# Fitting a nanobody to a YlbF family regulator

The starting design is a nanobody that sits against the helices of its target, a YlbF family regulator from a Clostridiales bacterium.

Target sequence: MEIMQAAEQLGRAIKESELYRRFESAKSAYENDQTLMGYLGEYQADKKTLERAGQMEEVDTHLVDTLNERIDELYKLVTENPVYIEYVGAQEAVNRLMEEVNIKITHTITGRMPCSHGCADCASCHHEHE

Starting nanobody: EVQLVESGGGLVQAGDSLRLSCTASGRTDRIYAFAWFRQAPGKEREFVSVISWSSGRTDYADSVRGRFSISADSAKNTVYLQMNSLKPEDTAVYYCAVRVLYYYYGARNPGGYDHWGQGTQVTVSS

This is the structural model for those sequences.
């Protein structure tokens, strides 16, 4: 089997997996949830306003306090939203699958497991990806 | 409010190494990823590298893979970019950025980042 043919078969297997279908469904629900998109848009706008307020020579402490309170509220509204929670979970599951695929390929080629030394908490990353 | 301060930039010759640092302060408890982007004169800001704060997973732009290494020190809220085998094409202002919320934009898109540093200049001469 040629290398590129094998890669294409792997890509199709991933795309047809239950795990990847979950991610596609979660991503679609996330992108089309107008309430959630509204919160994210407001969150980004408020952070920009807060940044500008902090750059002024005279800082409006009432504005800053109001923005920080709203930003905290928006963070909670987003992170507690079931659509957001499912999207994050599905994305993390796809990330783990892709890592496991990479580990399998590396092990088959070299007889060794990959080790990521780019992580500050490398001990927890090194062995949890097996 | 998160504040990001980059350091470690400078002028070096082709083939040299540099290490950039980015330290986060303020409301850092919600950060889940750090990234480096760079912007050369007359070009758009481009992705360089990202590290997940919780998992330690990393990713790199193809142009720097194998030469650059991102790492983190969670005790110091600091990420590093080790840049080896520098080329004149690496000349740019390097920006640190953080992700707090999952946007539908991927980690390589600047729109997926909530806070940015002011940048540090890296210049690689021939």
């Amino acid at each position: 089997m040629e290398i590129m043919q094998a890669a294409e078969q792997l890509g199709r297997a991933i795309k047809e997996s239950e795990l990847y279908r979950r991610f596609e469904s979660a991503k679609s629900a996330y992108e089309n949830d107008q309430t959630l998109m509204g919160y994210l848009g407001e969150y980004q706008a408020d952070k920009k306003t807060l940044e500008r307020a902090g750059q002024m020579e005279e800082v409006d402490t009432h504005l800053v306090d109001t923005l920080n309170e709203r930003i905290d509220e928006l963070y909670k509204l987003v992170t507690e939203n079931p659509v957001y929670i499912e999207y994050v979970g599905a994305q993390e599951a796809v990330n783990r699958l892709m890592e496991e695929v990479n580990i399998k390929i590396t092990h088959t080629i070299t007889g060794r497991m990959p080790c990521s030394h780019g992580c500050a908490d490398c001990a927890s990353c090194h062995h949890e990806h097996e | 409010e998160v504040q990001l301060v980059e350091s470690g930039g400078g002028l070096v010759q082709a083939g040299d190494s540099l290490r950039l640092s980015c330290t986060a302060s303020g409301r850092t408890d919600r950060i889940y990823a750090f990234a480096w982007f760079r912007q050369a004169p007359g070009k758009e800001r481009e992705f360089v590298s990202v590290i997940s704060w919780s998992s330690g997973r990393t990713d790199y732009a193809d142009s720097v893979r194998g030469r650059f290494s991102i790492s983190a020190d969670s005790a110091k809220n600091t990420v590093y970019l080790q840049m080896n085998s520098l080329k004149p094409e690496d000349t740019a202002v390097y920006y640190c950025a953080v992700r707090v919320l999952y946007y539908y934009y991927g980690a390589r898109n600047p729109g997926g980042y909530d806070h940015w540093g002011q940048g540090t200049q890296v210049t690689v001469s021939s």

Every structure and outcome here is a computed prediction, with no measured affinity behind it. Numbering runs sequentially along each chain rather than following an antibody scheme.

All three binding loops reach the target. In CDR1, R27 and R30 form salt bridges with target D72, while R57 in CDR2 pairs with target E92 and E99. CDR3 lays V100, L101, Y102, Y103 and Y104 across a tyrosine-rich surface. Each variant is made from, and compared with, the best design so far, called the parent.

## 1. R30T/S55Q

Problem: What happens with R30T in CDR1 and S55Q in CDR2?

Solution: The modelled interface deteriorates sharply, and the variant cannot be placed reliably. In the parent, R30 pairs with target D72 and lies against Y75, whereas S55 only grazes target H129. Short, neutral threonine cannot make that salt bridge, a plausible cause, though the two mutations are not separated.

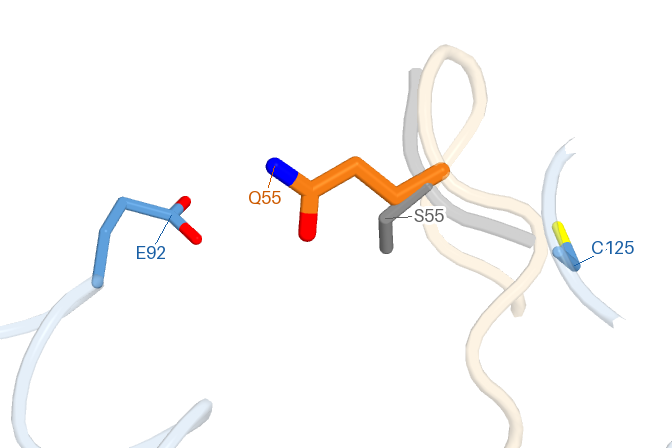
S55Q laid onto the parent's pose, with the old side chain gray, the new one orange, and target E92 and C125 blue. Only one of the repeated predictions is pictured each time, with dashes for its possible hydrogen bonds; some don't hold up in repeat predictions, and the text doesn't count them.

## 2. T58S/V100T

Problem: How do T58S in CDR2 and V100T in CDR3 fare?

Solution: A large deterioration follows, leaving no dependable pose. Binder T58 has no lasting target contact, but V100 rests against target Y75. Threonine keeps valine's shape while swapping a methyl for a hydroxyl, which may suit that aromatic neighbour poorly.

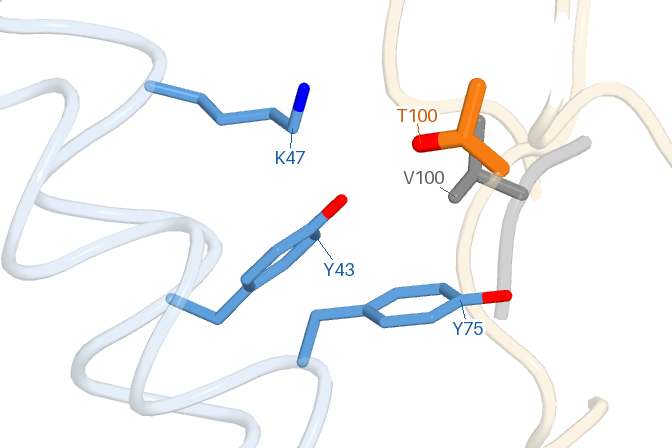
V100T laid onto the parent's pose, near target Y43, K47 and Y75.

## 3. L101G

Problem: What does L101G do to CDR3?

Solution: The modelled interface deteriorates severely, and the pose becomes uncertain. The parent's leucine nestles among target L40, Y43, Y75 and V78. Glycine has no side chain to cover this hydrophobic patch, and probably loosens the loop too.

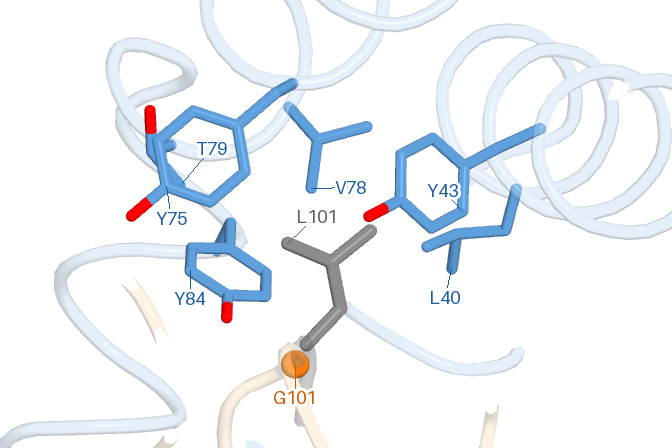
L101G laid onto the parent's pose, with target L40, Y43, Y75, V78, T79 and Y84.

## 4. V100P/N109D

Problem: How does CDR3 respond to V100P/N109D?

Solution: The deterioration is large, with no trustworthy placement. Binder N109 has no steady partner on the target, so suspicion falls on replacing V100 beside target Y75. Proline restricts the backbone and could bend the loop away, although the added charge at 109 may also matter.

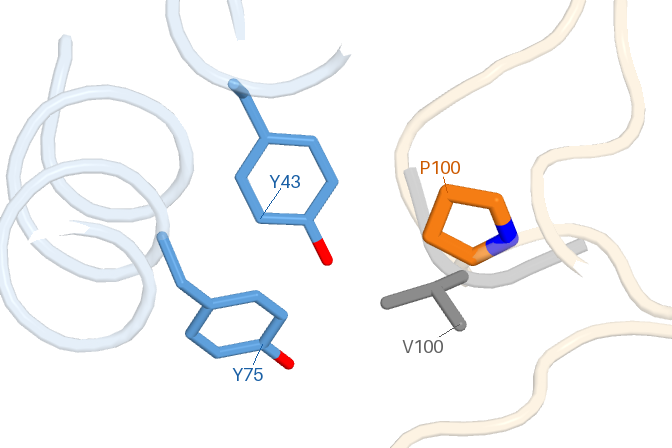
V100P laid onto the parent's pose, beside target Y43 and Y75.

## 5. R30W

Problem: What follows when R30W puts tryptophan into CDR1?

Solution: On its own, this mutation makes the modelled interface deteriorate greatly, and no reliable pose emerges. Tryptophan could in principle lie against target Y75 as arginine does, but it offers no charge to target D72. Lost charge, added bulk or both may be responsible.

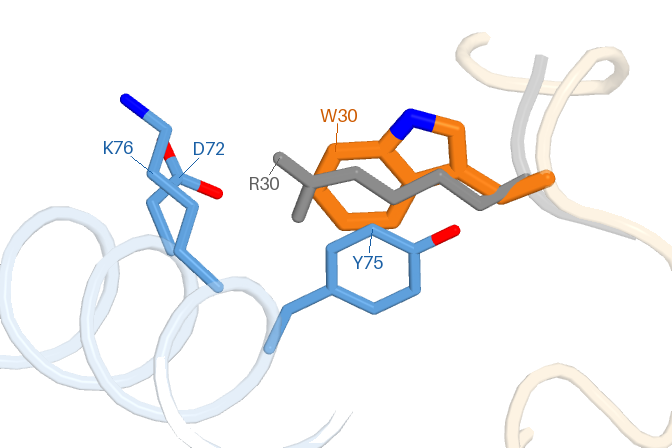
R30W beside target D72, Y75 and K76.

## 6. R27K/Y102R

Problem: What about R27K in CDR1 together with Y102R in CDR3?

Solution: The modelled interface deteriorates, and its geometry is uncertain. Lysine retains the charge that R27 presents to target D72. Arginine at 102, however, puts a charge where the parent's ring meets target Y84, Y87 and V88, which seems the likelier mismatch.

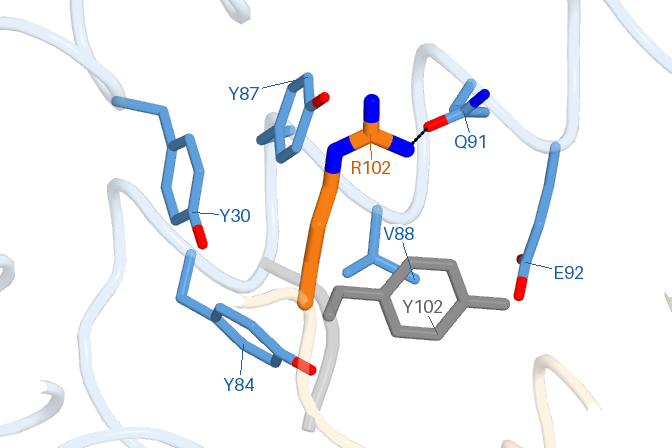
Y102R with target Y30, Y84, Y87, V88, Q91 and E92.

## 7. Y102L/G112E

Problem: How does the CDR3 pair Y102L/G112E fare?

Solution: The modelled interface improves greatly, and this variant becomes the parent. L102 keeps the backbone hydrogen bonds to target Y30 and Y84 and the packing against Y84, Y87 and V88, giving up tyrosine's hydrogen bond to E92. The pose shifts: binder Y32 now hydrogen-bonds to target E92, R57 reaches target R96, and the Y103 backbone bonds to target Y87. Compact leucine may let the loops settle more closely. E112 makes no lasting contact, but could contribute indirectly.

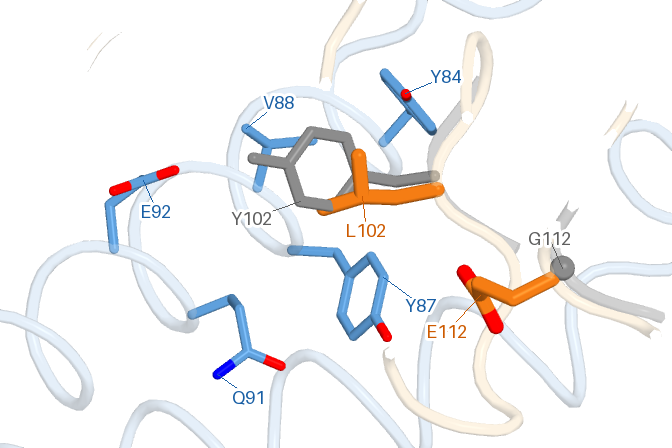
Y102L/G112E with target Y84, Y87, V88, Q91 and E92.

## 8. R27K/L102Y

Problem: What does R27K/L102Y do to the new parent?

Solution: It makes the modelled interface deteriorate. K27 preserves the salt bridge to target D72. Y102 regains its hydrogen bond to target E92 but trades packing with Y87 for Q91. Meanwhile, binder R57 loses target R96 and its salt bridge to E99, and L101 loses target V78. The recovered bond apparently fails to offset these losses.

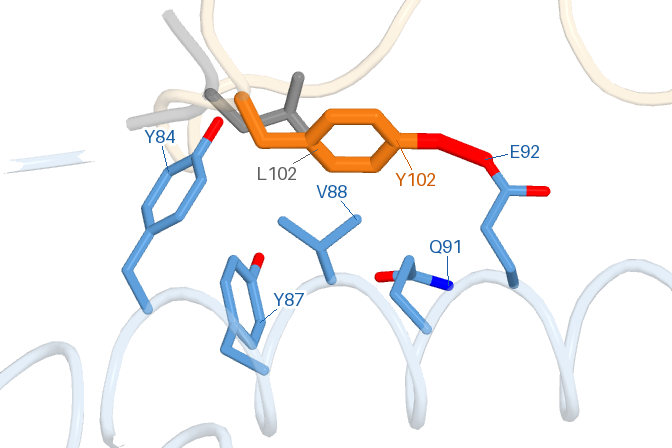
L102Y among target Y84, Y87, V88, Q91 and E92.

## 9. L101V/D114G

Problem: What comes of L101V/D114G, both in CDR3?

Solution: The modelled interface deteriorates steeply, leaving the nanobody's position unresolved. In the parent, L101 touches target Y43, Y75 and V78, while D114 just brushes target Y43 and K47. Valine may be too short to fill leucine's place, and glycine may add flexibility.

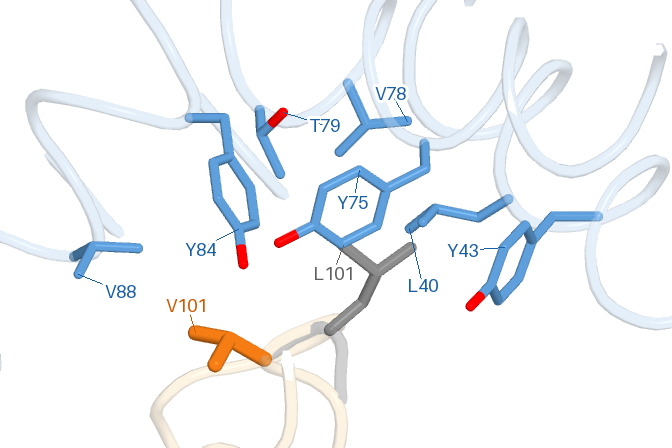
L101V laid onto the parent's pose, with target L40, Y43, Y75, V78, T79, Y84 and V88.

## 10. Y104G

Problem: What happens when Y104G puts glycine into CDR3?

Solution: The modelled interface improves, so Y104G is carried forward with Y102L/G112E. The tyrosine lies against target K27, Y30, E31 and M37, whereas glycine only skims K27 and Y87. Binder Y103 also loses its backbone bond to target Y87. The contacts do not explain the gain; perhaps glycine lets the loop turn with less strain.

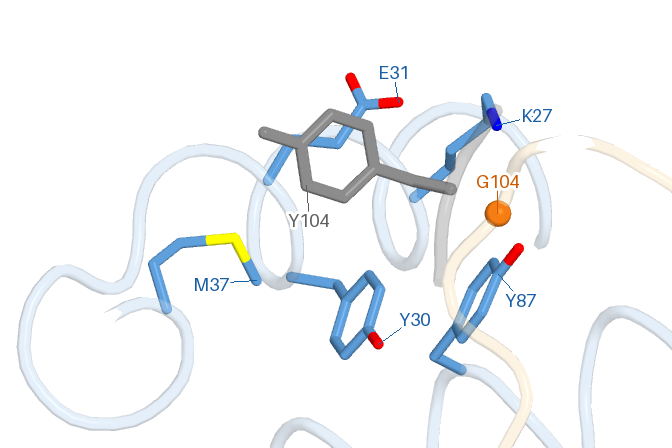
Y104G with target K27, Y30, E31, M37 and Y87.

## 11. R30Y/D114H

Problem: How do R30Y in CDR1 and D114H in CDR3 affect this parent?

Solution: They bring a severe deterioration, and no pose can be trusted. Binder R30 normally pairs with target D72, and D114 now lies against target K47. Each mutation removes a charge that complements its neighbour, so either could contribute.

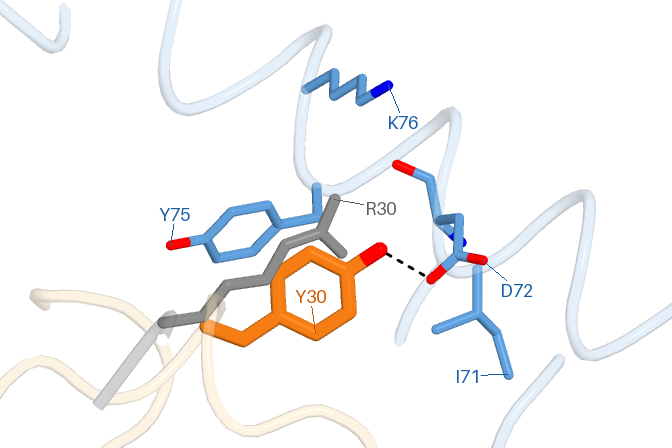
R30Y near target I71, D72, Y75 and K76.

## 12. D114V

Problem: What does D114V do near the end of CDR3?

Solution: The modelled interface deteriorates. Aspartate touches target K47, while valine also reaches Y43 and Q44, and the pose shifts. Binder L101 and Y103 gain interactions with target L40, and H115 bonds to target Y43, but Y103 loses target Y43 and Q44, and R57 loses target R96. The rearrangement, or the missing negative charge beside the lysine, may outweigh the gains.

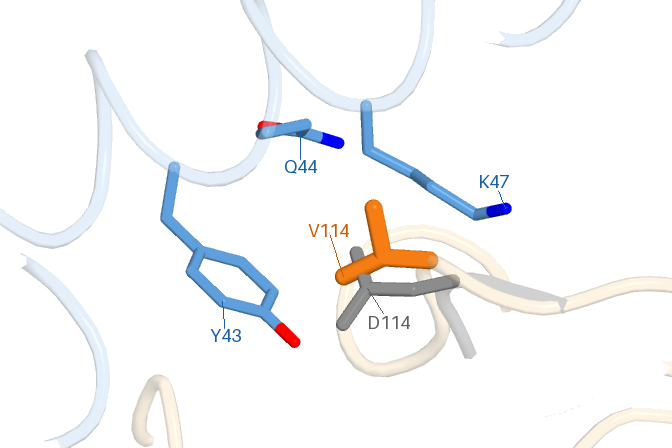
D114V beside target Y43, Q44 and K47.

## 13. D59F/L101I

Problem: What results from D59F in CDR2 with L101I in CDR3?

Solution: Here the modelled interface deteriorates. Isoleucine keeps leucine's contacts with target Y43, Y75 and V78 and adds L40 and Y84, while binder L102 gains target Q91. Neither residue at 59 engages the target steadily. Contacts alone leave this unexplained, though isoleucine's branching near the backbone or an exposed phenylalanine could carry a cost.

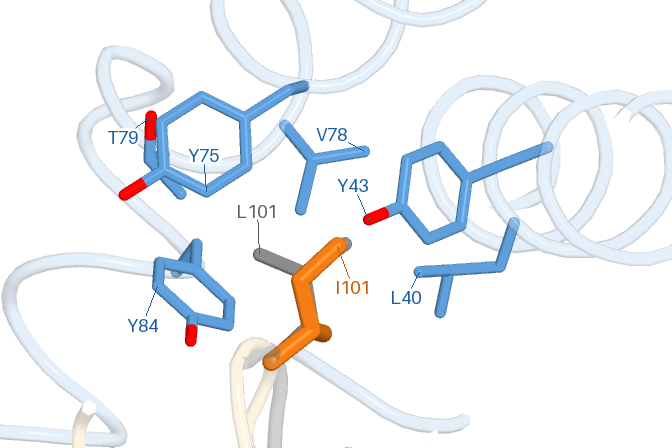
L101I among target L40, Y43, Y75, V78, T79 and Y84.

## 14. D59Y

Problem: And what of D59Y alone in CDR2?

Solution: The modelled interface is essentially unchanged, and the parent is retained. Aspartate has no lasting target contact, and tyrosine merely grazes target N95. This tolerance of a ring hints that L101I is the costlier mutation in the previous variant, without proving it.

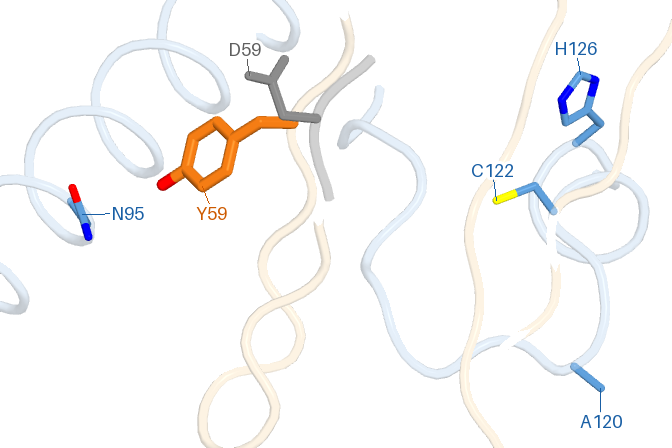
D59Y with target N95, A120, C122 and H126.

## 15. R99T/G111D

Problem: How does R99T/G111D play out in CDR3?

Solution: The modelled interface deteriorates sharply. Binder position 99 has no steady target contact before or after, and 111 still only brushes target Q44. Yet the pose shifts, with L102 gaining target Q91. Direct contacts offer little explanation, so the original residues may help shape the loop.

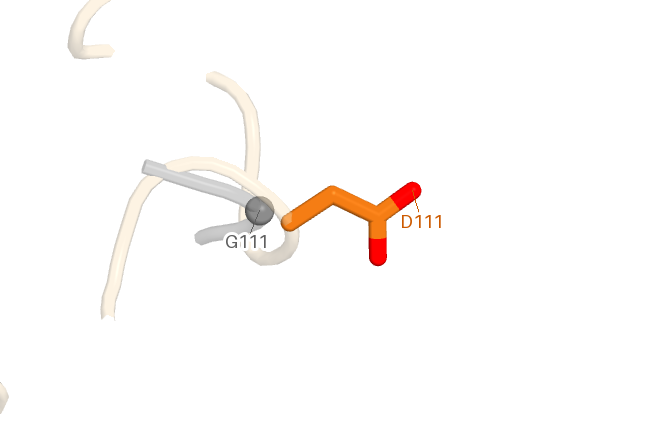
G111D, with no target residue close enough to be drawn.

## 16. D59N/L102F

Problem: What is the effect of D59N in CDR2 with L102F in CDR3?

Solution: The pair makes the modelled interface deteriorate. N59, like aspartate, has no regular target partner. F102 keeps leucine's backbone bonds and packing and adds target Q91, but the pose shifts. A rigid ring may fit here less comfortably than leucine, although this variant does not isolate it.

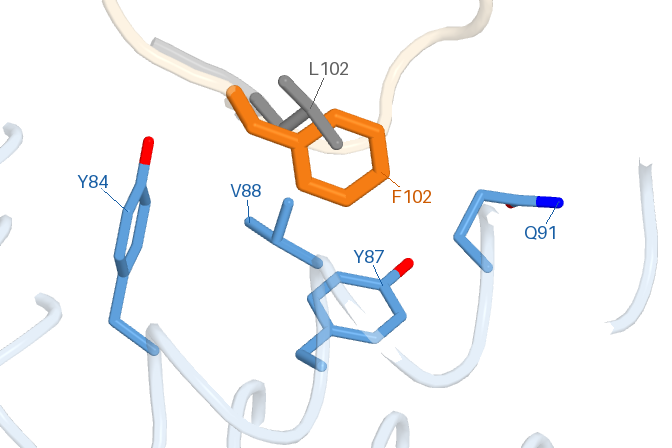
L102F beside target Y84, Y87, V88 and Q91.

## 17. L102Y

Problem: What does L102Y in CDR3 do by itself?

Solution: The modelled interface deteriorates greatly. Tyrosine retains leucine's contacts and adds packing and a hydrogen bond with target Q91. However, binder R57 loses its hold on target N95 and R96, and Y103 loses target Y43. With E112 unchanged, this isolates the preference for leucine and suggests that a ring at 102 disturbs the fit elsewhere.

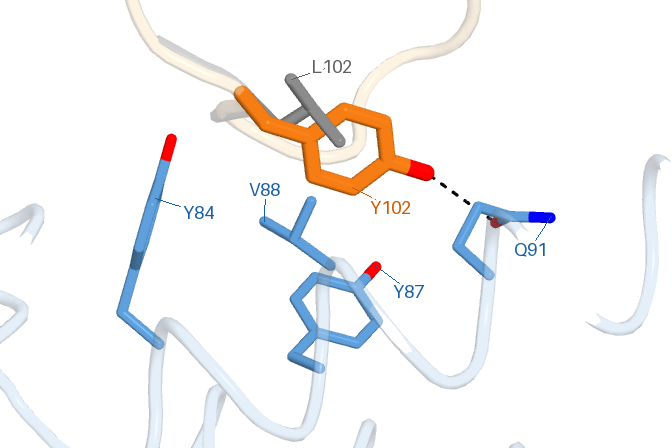
L102Y beside target Y84, Y87, V88 and Q91.

## 18. R30K

Problem: How does R30K in CDR1 fare?

Solution: The result is a large deterioration of the modelled interface. Lysine keeps both the salt bridge to target D72 and the contact with Y75, and binder L102 gains target Q91, so the contacts do not account for it. Arginine's flat guanidinium group may engage a carboxylate and an aromatic ring together in a way lysine cannot match.

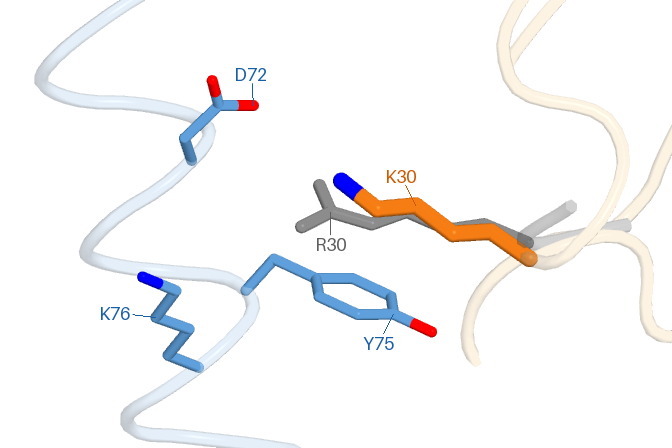
R30K with target D72, Y75 and K76.

## What this target wants

The best design carries Y102L/Y104G/G112E. Its interface is confidently predicted and greatly improved over the start.

Final sequence: EVQLVESGGGLVQAGDSLRLSCTASGRTDRIYAFAWFRQAPGKEREFVSVISWSSGRTDYADSVRGRFSISADSAKNTVYLQMNSLKPEDTAVYYCAVRVLLYGYGARNPGEYDHWGQGTQVTVSS

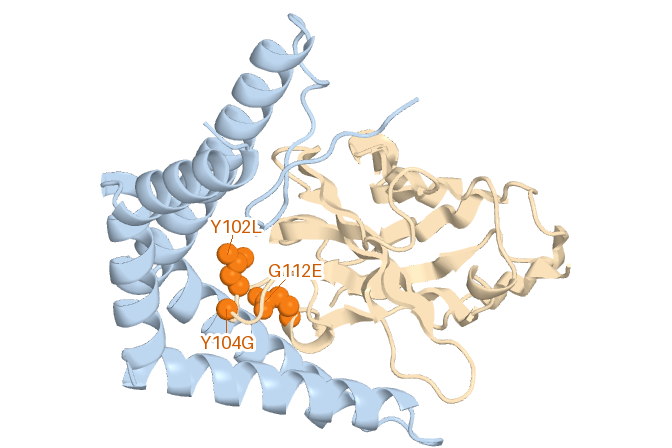
The final complex, with the target pale blue, the binder pale orange, and the side chains changed by Y102L/Y104G/G112E as orange spheres.

The predictions favor a hydrophobic CDR3 centre: V100 against target Y75, L101 among target Y43, Y75 and V78, and L102 against target Y84, Y87 and V88, with its backbone bonded to target Y30 and Y84. Binder Y103, never varied, covers target L40, Y43 and Q44, and glycine is preferred to tyrosine at 104.

Around that centre they favor complementary polar side chains: arginine specifically at 30 and a positive charge at 27 for target D72, and aspartate at 114 beside target K47. In the final model, binder E1 and H115 also engage that lysine, Y32 bonds to target E92 and R57 pairs with target E99, though none of these is tested by mutation. Binder position 59 tolerates tyrosine without benefit.

The predictions argue against replacing R30, shrinking L101 or putting an aromatic ring at 102. Paired mutations also counsel caution about threonine or proline at 100, isoleucine at 101, arginine at 102, and changing R99 and G111 together. They favor side chains that preserve the fit of all the loops over those that merely add a local contact.